The target is a sulfur carrier protein from Actinomycetota, or possibly one domain of it. The site lies along its strands and neighbouring loops and extends onto its C-terminal tail.

Target sequence: MGDDEPLIINGQPRSYETGLGIPVLITELLPGSIGSGDPELPTGIAVAVNGIVVPRGQWPRTDLHAGDRIEIVKAVQGG

Starting design, a 74-residue minibinder: GPVPEEVFDELYKIIKEFPKNAKTMREILDIVQNAISNRAMNMFVDAFADVDGGDEASRKELLELLEEVRKAQQ

This is the structural model for those sequences.
């Protein structure tokens, strides 16, 4: 019950919940991301936590805490 | 206009050793998207997301992209 501060995701507050992880946040923010093979590790997305880039392979094992700042960058179509 | 030489120099440095700093990552992605293309930005996004900032093949693809862009400006 000590985790009252929200997460800040791309500058926007989002309530913190125990067990919330990077793959869940990606699905929530980018509902079109498709799990083919391993749905927790989509391509075309980069993530940083508290100013530090978190490699794709580490997303499922990265613990988030109340007050963490998460930045999610999505590749754009076309180009 | 054409991509400045100092931007190319910075991008070559980034490809060798991808920084883990999120602010630097966003700056580079923004520069690449605006100065080159969305496709180039997408390639950098995937490279930043890899364990080492890109495996050997990814790094080679980015170098080839930059050389292609540089040649097209000449």

Every structure and outcome here was computed, and nothing was measured.

At the start, binder helix 2 lay against target A46, V53 and E71, while helix 3 ran from the target's tail past G44 and I45 to R56.

## Round 1: D46L

Binder D46, on helix 3, hydrogen-bonded to the backbone of target G44 and formed a salt bridge with target R56. With D46L, predicted affinity fell sharply. The binder could not be placed reliably, perhaps because leucine can make neither polar interaction.

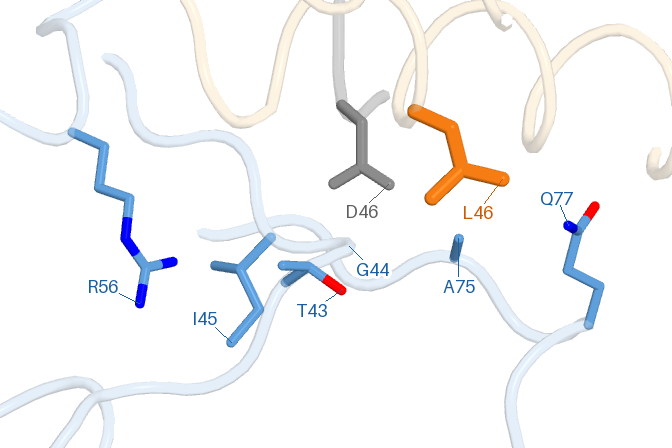
Binder D46L near target G44 and R56, with the old side chain gray, the new one orange and target residues blue. Throughout, dashed lines are the polar contacts of just the one model drawn; a bond that most other predictions lack is treated as absent in the text.

## Round 2: D46M

D46M put a flexible methionine in place of the same link to target G44 and R56. This was expected to be a much weaker binder. No convincing pose emerged, again suggesting that the starting interface relied on those polar contacts.

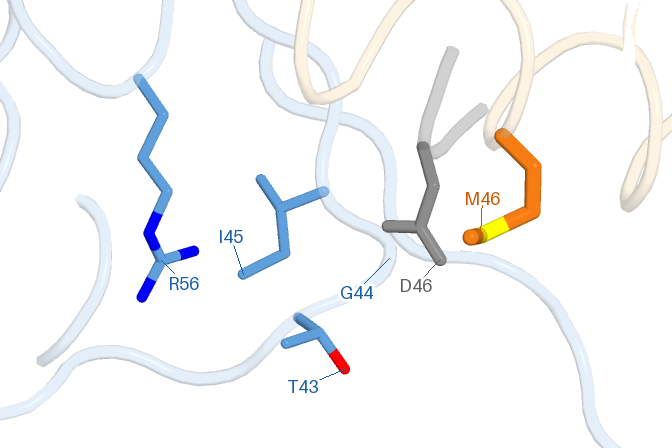
Binder D46M near target G44, I45 and R56.

## Round 3: V51Y

V51Y enlarged a binder loop residue that only grazed target P55. Predicted affinity increased, making this the best design so far. The tyrosine packed against target V53, probably covering a hydrophobic surface beyond valine's reach. Binder F18 also met V53 and binder M25 reached target V47, although backbone hydrogen bonds to target G51 and V53 were lost.

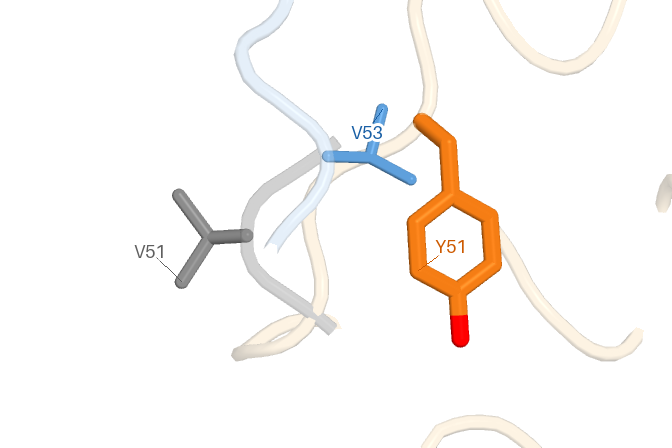
Binder V51Y beside target V53, with the old binder laid onto the new pose.

## Round 4: N38G

Binder N38, on helix 3, rested against target V76, and N38G removed its side chain. By the model, binding became far less likely. The placement was uncertain; glycine gives up the tail contact and may also loosen the helix.

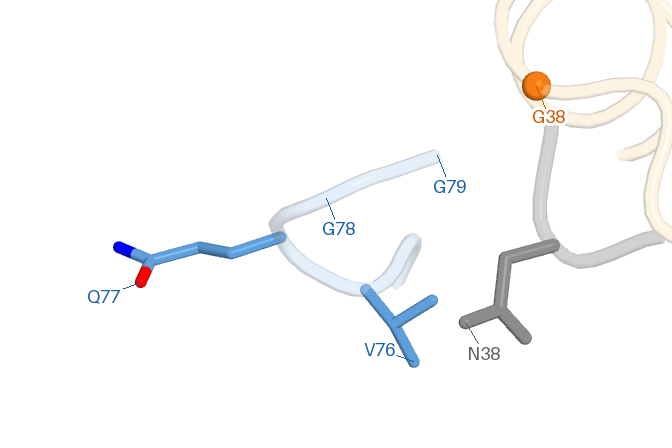
Binder N38G laid onto the earlier pose, near target V76 to G79.

## Round 5: R39Y and D50W

These mutations put aromatics on helix 3, where binder R39 touched target G79 and binder D50 paired with target R56. The pair was expected to hurt badly. Y39 found no lasting partner and W50 only brushed R56. Binder V45 gained target A75, apparently too little to compensate.

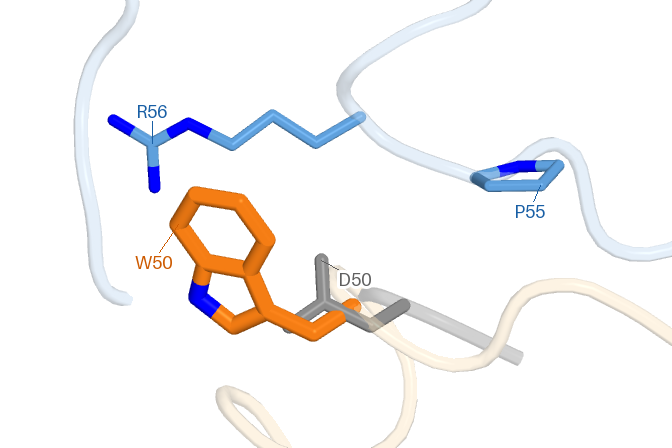
Binder D50W beside target P55 and R56.

## Round 6: N38Q and A49R

N38Q lengthened the binder side chain on target V76, and A49R changed a helix 3 residue whose backbone hydrogen-bonded to that of target R56. Predicted affinity dropped steeply. Both contacts survived, and R49 added packing against target T43, I45, R56 and W59. Its positive charge sat close to R56, however, so repulsion is a plausible cause, though the mutations were not separated.

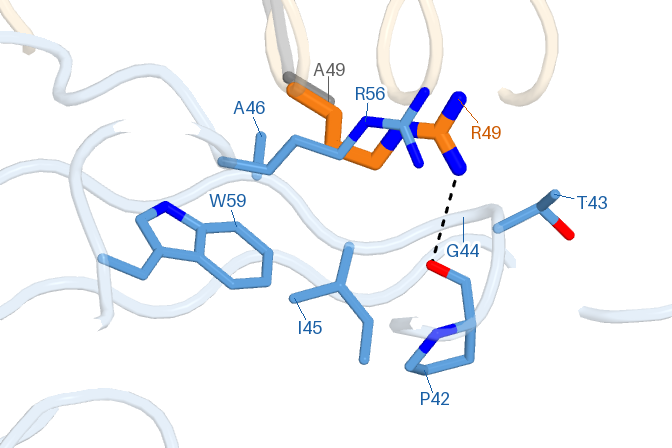
Binder A49R among target T43, I45, R56 and W59.

## Round 7: A49L

A49L placed an uncharged side chain at the binder's backbone link to target R56. The model made this a much weaker binder. It offered no dependable pose; branched hydrophobic bulk may fit poorly beside the arginine.

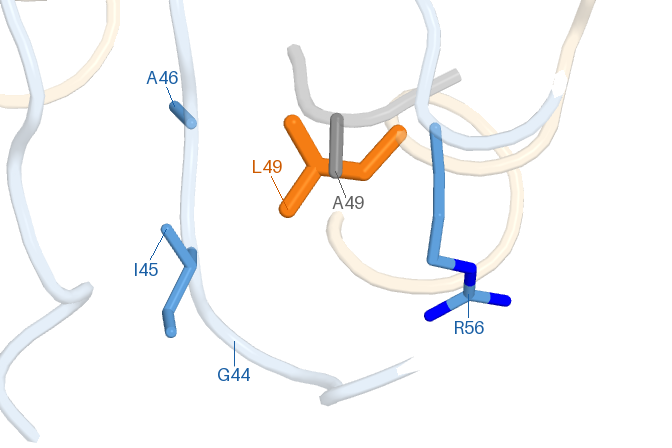
Binder A49L near target I45, A46 and R56.

## Round 8: M25W and A49Y

Binder M25, on helix 2, lay across target A46, V47, A48 and V53, while binder A49 held the backbone of target R56. Introducing M25W and A49Y greatly reduced predicted affinity. The complex was poorly defined, and either ring could have crowded the interface.

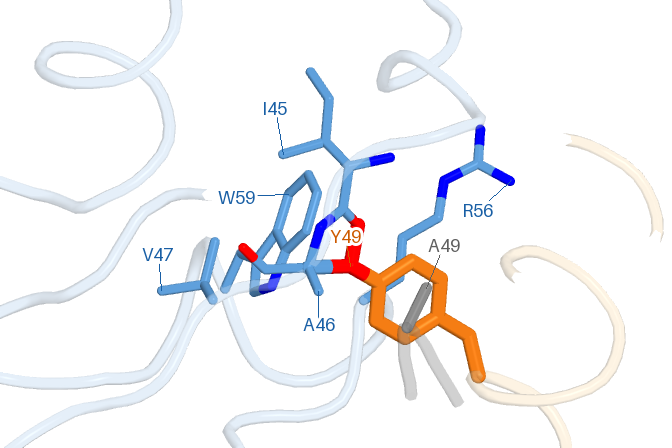
Binder A49Y near target I45, R56 and W59.

## Round 9: L29G and D46H

L29G removed a helix 2 side chain resting on target V73, and D46H replaced the binder's hydrogen-bond partner for target G44. Together they were expected to weaken binding severely. Without a trustworthy pose, lost packing, a looser helix and a lost hydrogen bond all remained possible causes.

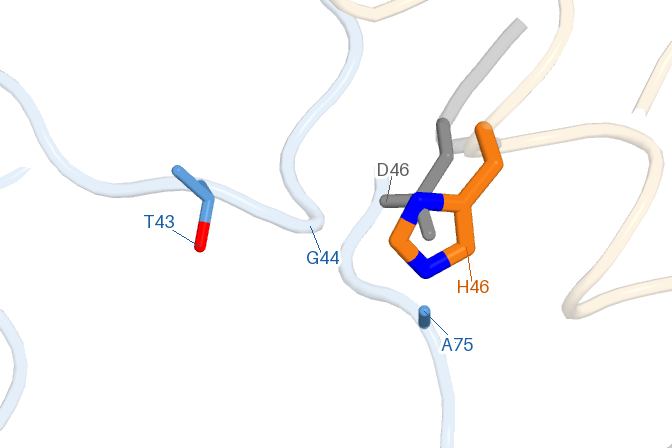
Binder D46H near target T43, G44 and A75.

## Round 10: L29Q and D50Q

Glutamine replaced both binder L29, on target V73, and binder D50, salt-bridged to target R56. The variant was far less likely to bind, by the model. No clear arrangement emerged, plausibly because one mutation made a hydrophobic contact polar and the other removed a charge pair.

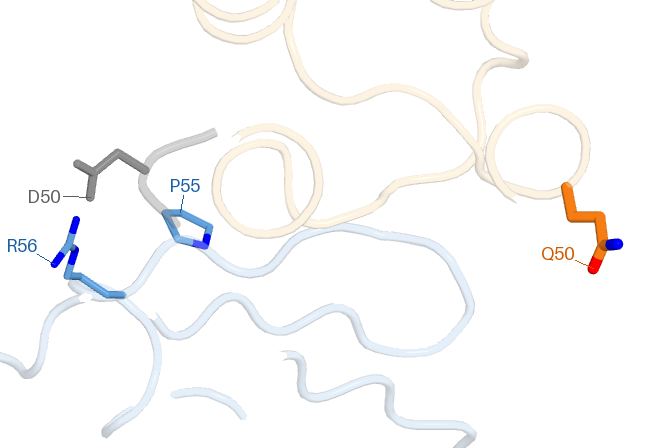
Binder D50Q laid onto the earlier pose, beside target P55 and R56.

## Round 11: M41Y and A49E

On helix 3, M41Y changed a residue touching target V76, and A49E changed the one bonded to the backbone of target R56. The result was expected to be a stronger binder, and both mutations were carried forward with Y51.

Binder Y41 packed against target A75 and V76 and hydrogen-bonded to the K74 backbone. Binder E49 kept the backbone bond, packed against target I45 and R56, and formed a salt bridge with R56. Binder M25 also reached target V73. An acid plausibly suits the arginine better than the earlier replacements at 49 did, but the tyrosine may share the credit.

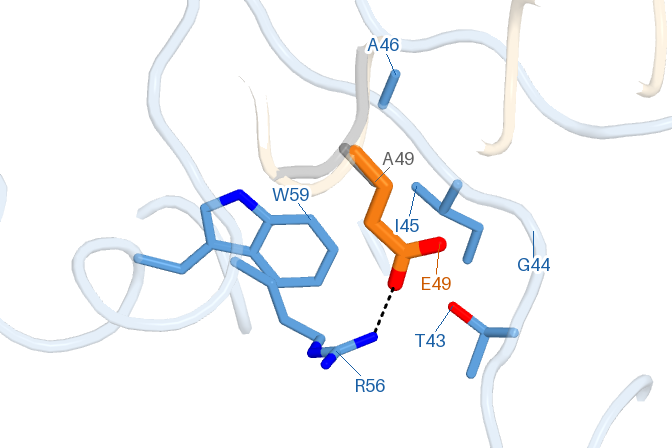
Binder A49E among target G44, I45 and R56.

## Round 12: N38K and V45I

N38K altered the binder's contact with target V76, while V45I enlarged a helix 3 residue nestled among target G44, I45, V73 and K74. Predicted affinity was essentially unchanged, and neither was kept. K38 still lay on V76 and the isoleucine added target A75, suggesting some tolerance where packing is preserved.

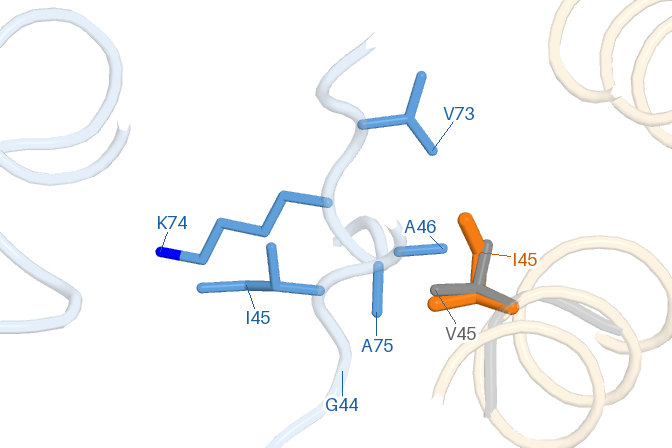
Binder V45I among target G44, I45, V73, K74 and A75.

## Round 13: E49A and D50N

E49A removed the binder glutamate touching target I45 and R56, and D50N changed a neighbour that now only skimmed target P55 and R56. Predicted affinity decreased. N50 hydrogen-bonded to R56 and the backbone bonds to target G51 and V53 returned, but binder F18 and M25 lost some packing. The missing salt bridge at 49 probably contributed.

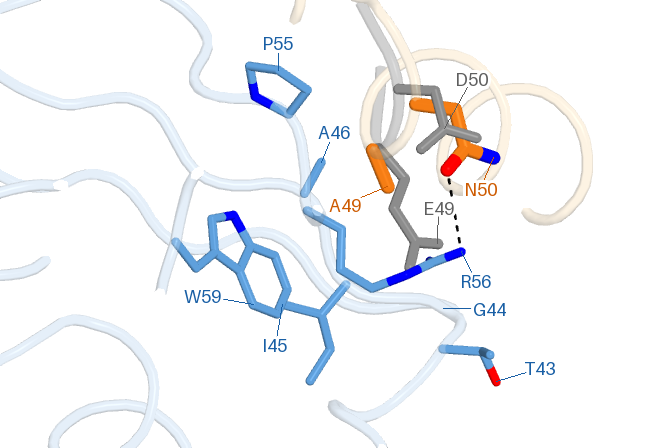
Binder E49A and D50N near target I45, P55 and R56.

## Round 14: M25K and V45N

Binder M25 covered target A46, V47, V53 and V73, and binder V45 sat against target G44, I45, V73 and K74. M25K with V45N was expected to hurt greatly. The model could not settle on a pose, consistent with the cost of burying charged or polar groups on a largely hydrophobic surface.

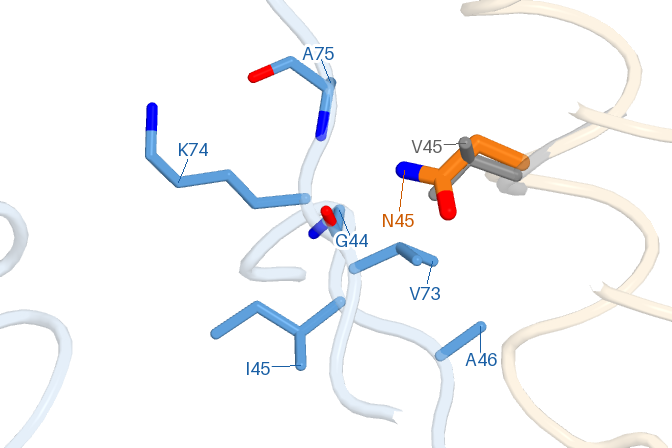
Binder V45N laid onto the earlier pose, near target G44, I45 and V73.

## Round 15: T24K and R39K

Lysine replaced binder T24, which hydrogen-bonded from helix 2 to target E71, and binder R39, which touched target G79. Computed affinity was much lower. K24 made no persistent contact despite the nearby acid, K39 scarcely reached G79, and binder M25 lost target V73. Side-chain geometry may have mattered more than charge.

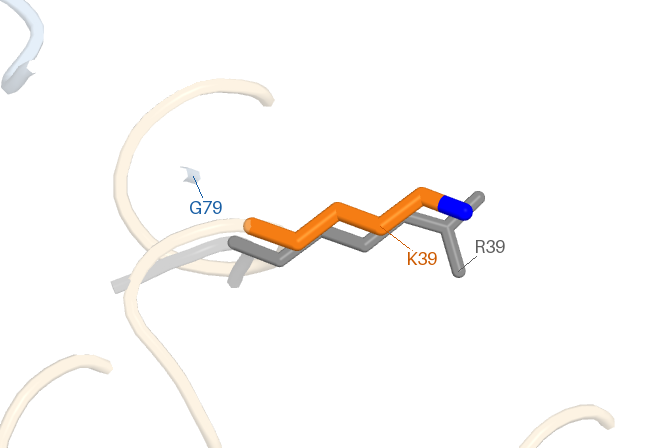
Binder R39K beside target G79.

## Round 16: M25F and F48Y

M25F put a ring on the patch formed by target A46, V47, V53 and V73, and F48Y added a hydroxyl to a helix 3 residue on V53. A far weaker binder was predicted. F25 traded target V47 for A48 and E71, and Y48 stayed on V53, so the contacts do not explain the drop.

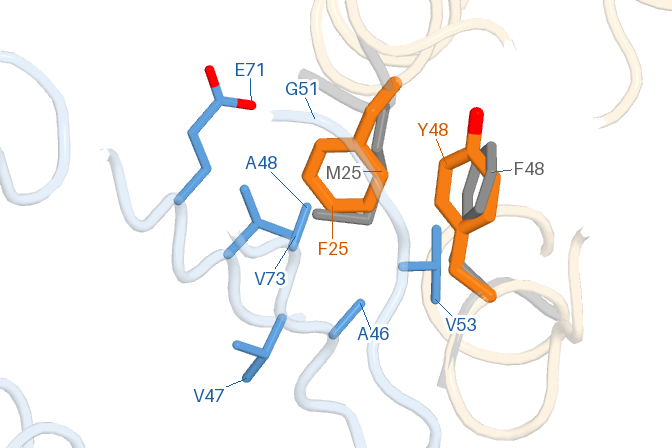
Binder M25F and F48Y near target A46, V53, E71 and V73.

## Round 17: P19S and L29F

Binder P19, in a loop, lightly touched target G51 and I52, and binder L29 lay on target V73. With P19S and L29F, modelled affinity fell a long way. S19 had no stable contact and F29 kept V73, while binder M25 lost target A46 and binder Y41 lost target A75. A freer loop or the bulkier ring may have disturbed the fit.

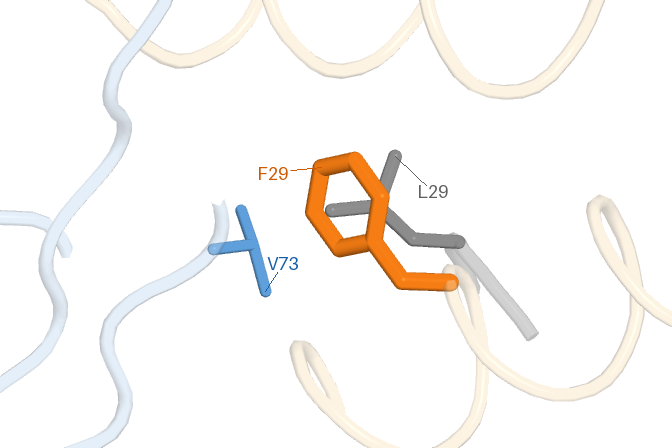
Binder L29F beside target V73.

## Round 18: K20L and D46L

Leucine replaced binder K20, a loop residue with no regular partner, and binder D46, by now only just touching target G44. The pair was expected to help, and this became the best design so far. L46 packed against target T43 and G44, while L20 grazed target V53. Binder A22 regained its backbone bond to target G51 and binder D52 met target P55, though binder F18 and M25 lost some packing.

D46L had been strongly disfavored in round 1, when the aspartate paired with target R56. With binder E49 now doing that, position 46 was probably free to become hydrophobic, although the effect of K20L was not isolated.

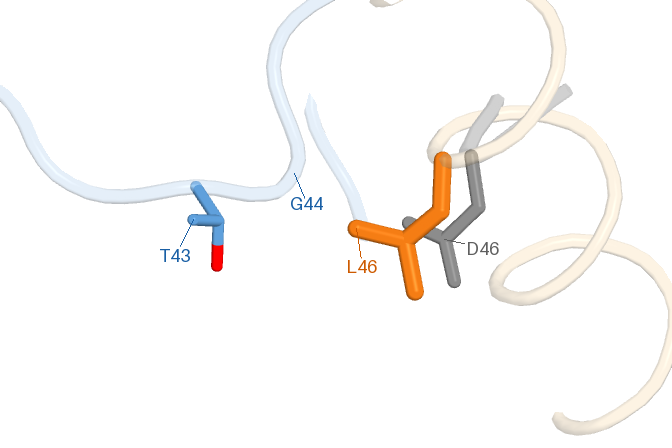
Binder D46L beside target T43 and G44.

## Round 19: E49D

E49D shortened the binder acid that packed against target T43, I45 and R56, bonded to the G44 and I45 backbones, and paired with R56. Predicted affinity decreased sharply. Aspartate kept the hydrogen bonds and salt bridge but lost the packing on T43 and R56, suggesting that length mattered as well as charge.

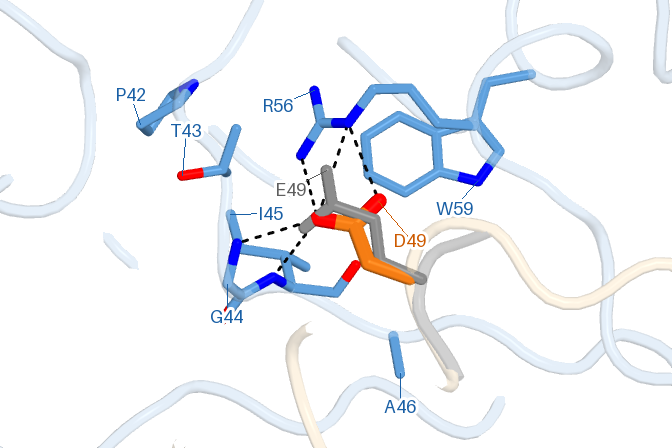
Binder E49D among target T43, G44, I45 and R56.

## The final design

The best design overall came from round 18 and carried K20L, M41Y, D46L, A49E and V51Y. It was expected to bind far more strongly than the start, and its interface was modelled with confidence.

Final sequence: GPVPEEVFDELYKIIKEFPLNAKTMREILDIVQNAISNRAYNMFVLAFEDYDGGDEASRKELLELLEEVRKAQQ

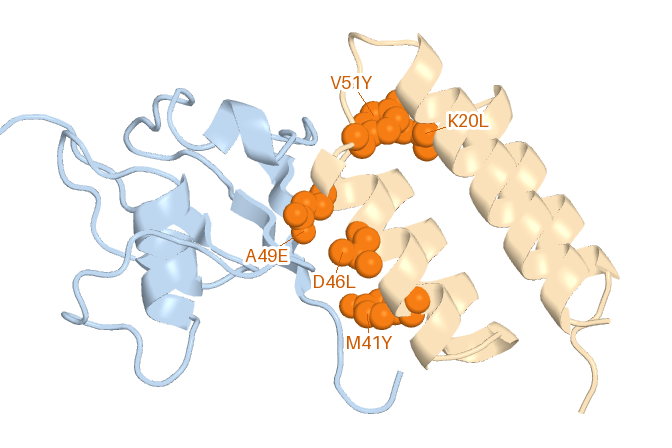
The final complex, with the target pale blue, the binder pale orange and side chains that differ from the start as orange spheres.

## What this target wants

The predictions favored a binder anchored by helix 3, with glutamate at 49 against target R56, tyrosine at 41 on the target's tail and valine, or perhaps isoleucine, at 45. Binder N38, R39 and N42 also held the tail, and a loop tyrosine at 51 covered target V53. Leucine at 46 was favored only alongside L20, in a design where E49 already engaged R56. On helix 2, the preferred designs kept hydrophobic M25 and L29, with R26 paired to target E71.

The predictions argued against glycine at binder position 38 and leucine or aspartate at 49. Less certainly, because the mutations came in pairs, they also disfavored positive charge beside target R56, aromatics at binder positions 25, 29, 49 and 50, polar residues at 25, 29 and 45, and replacing binder R39.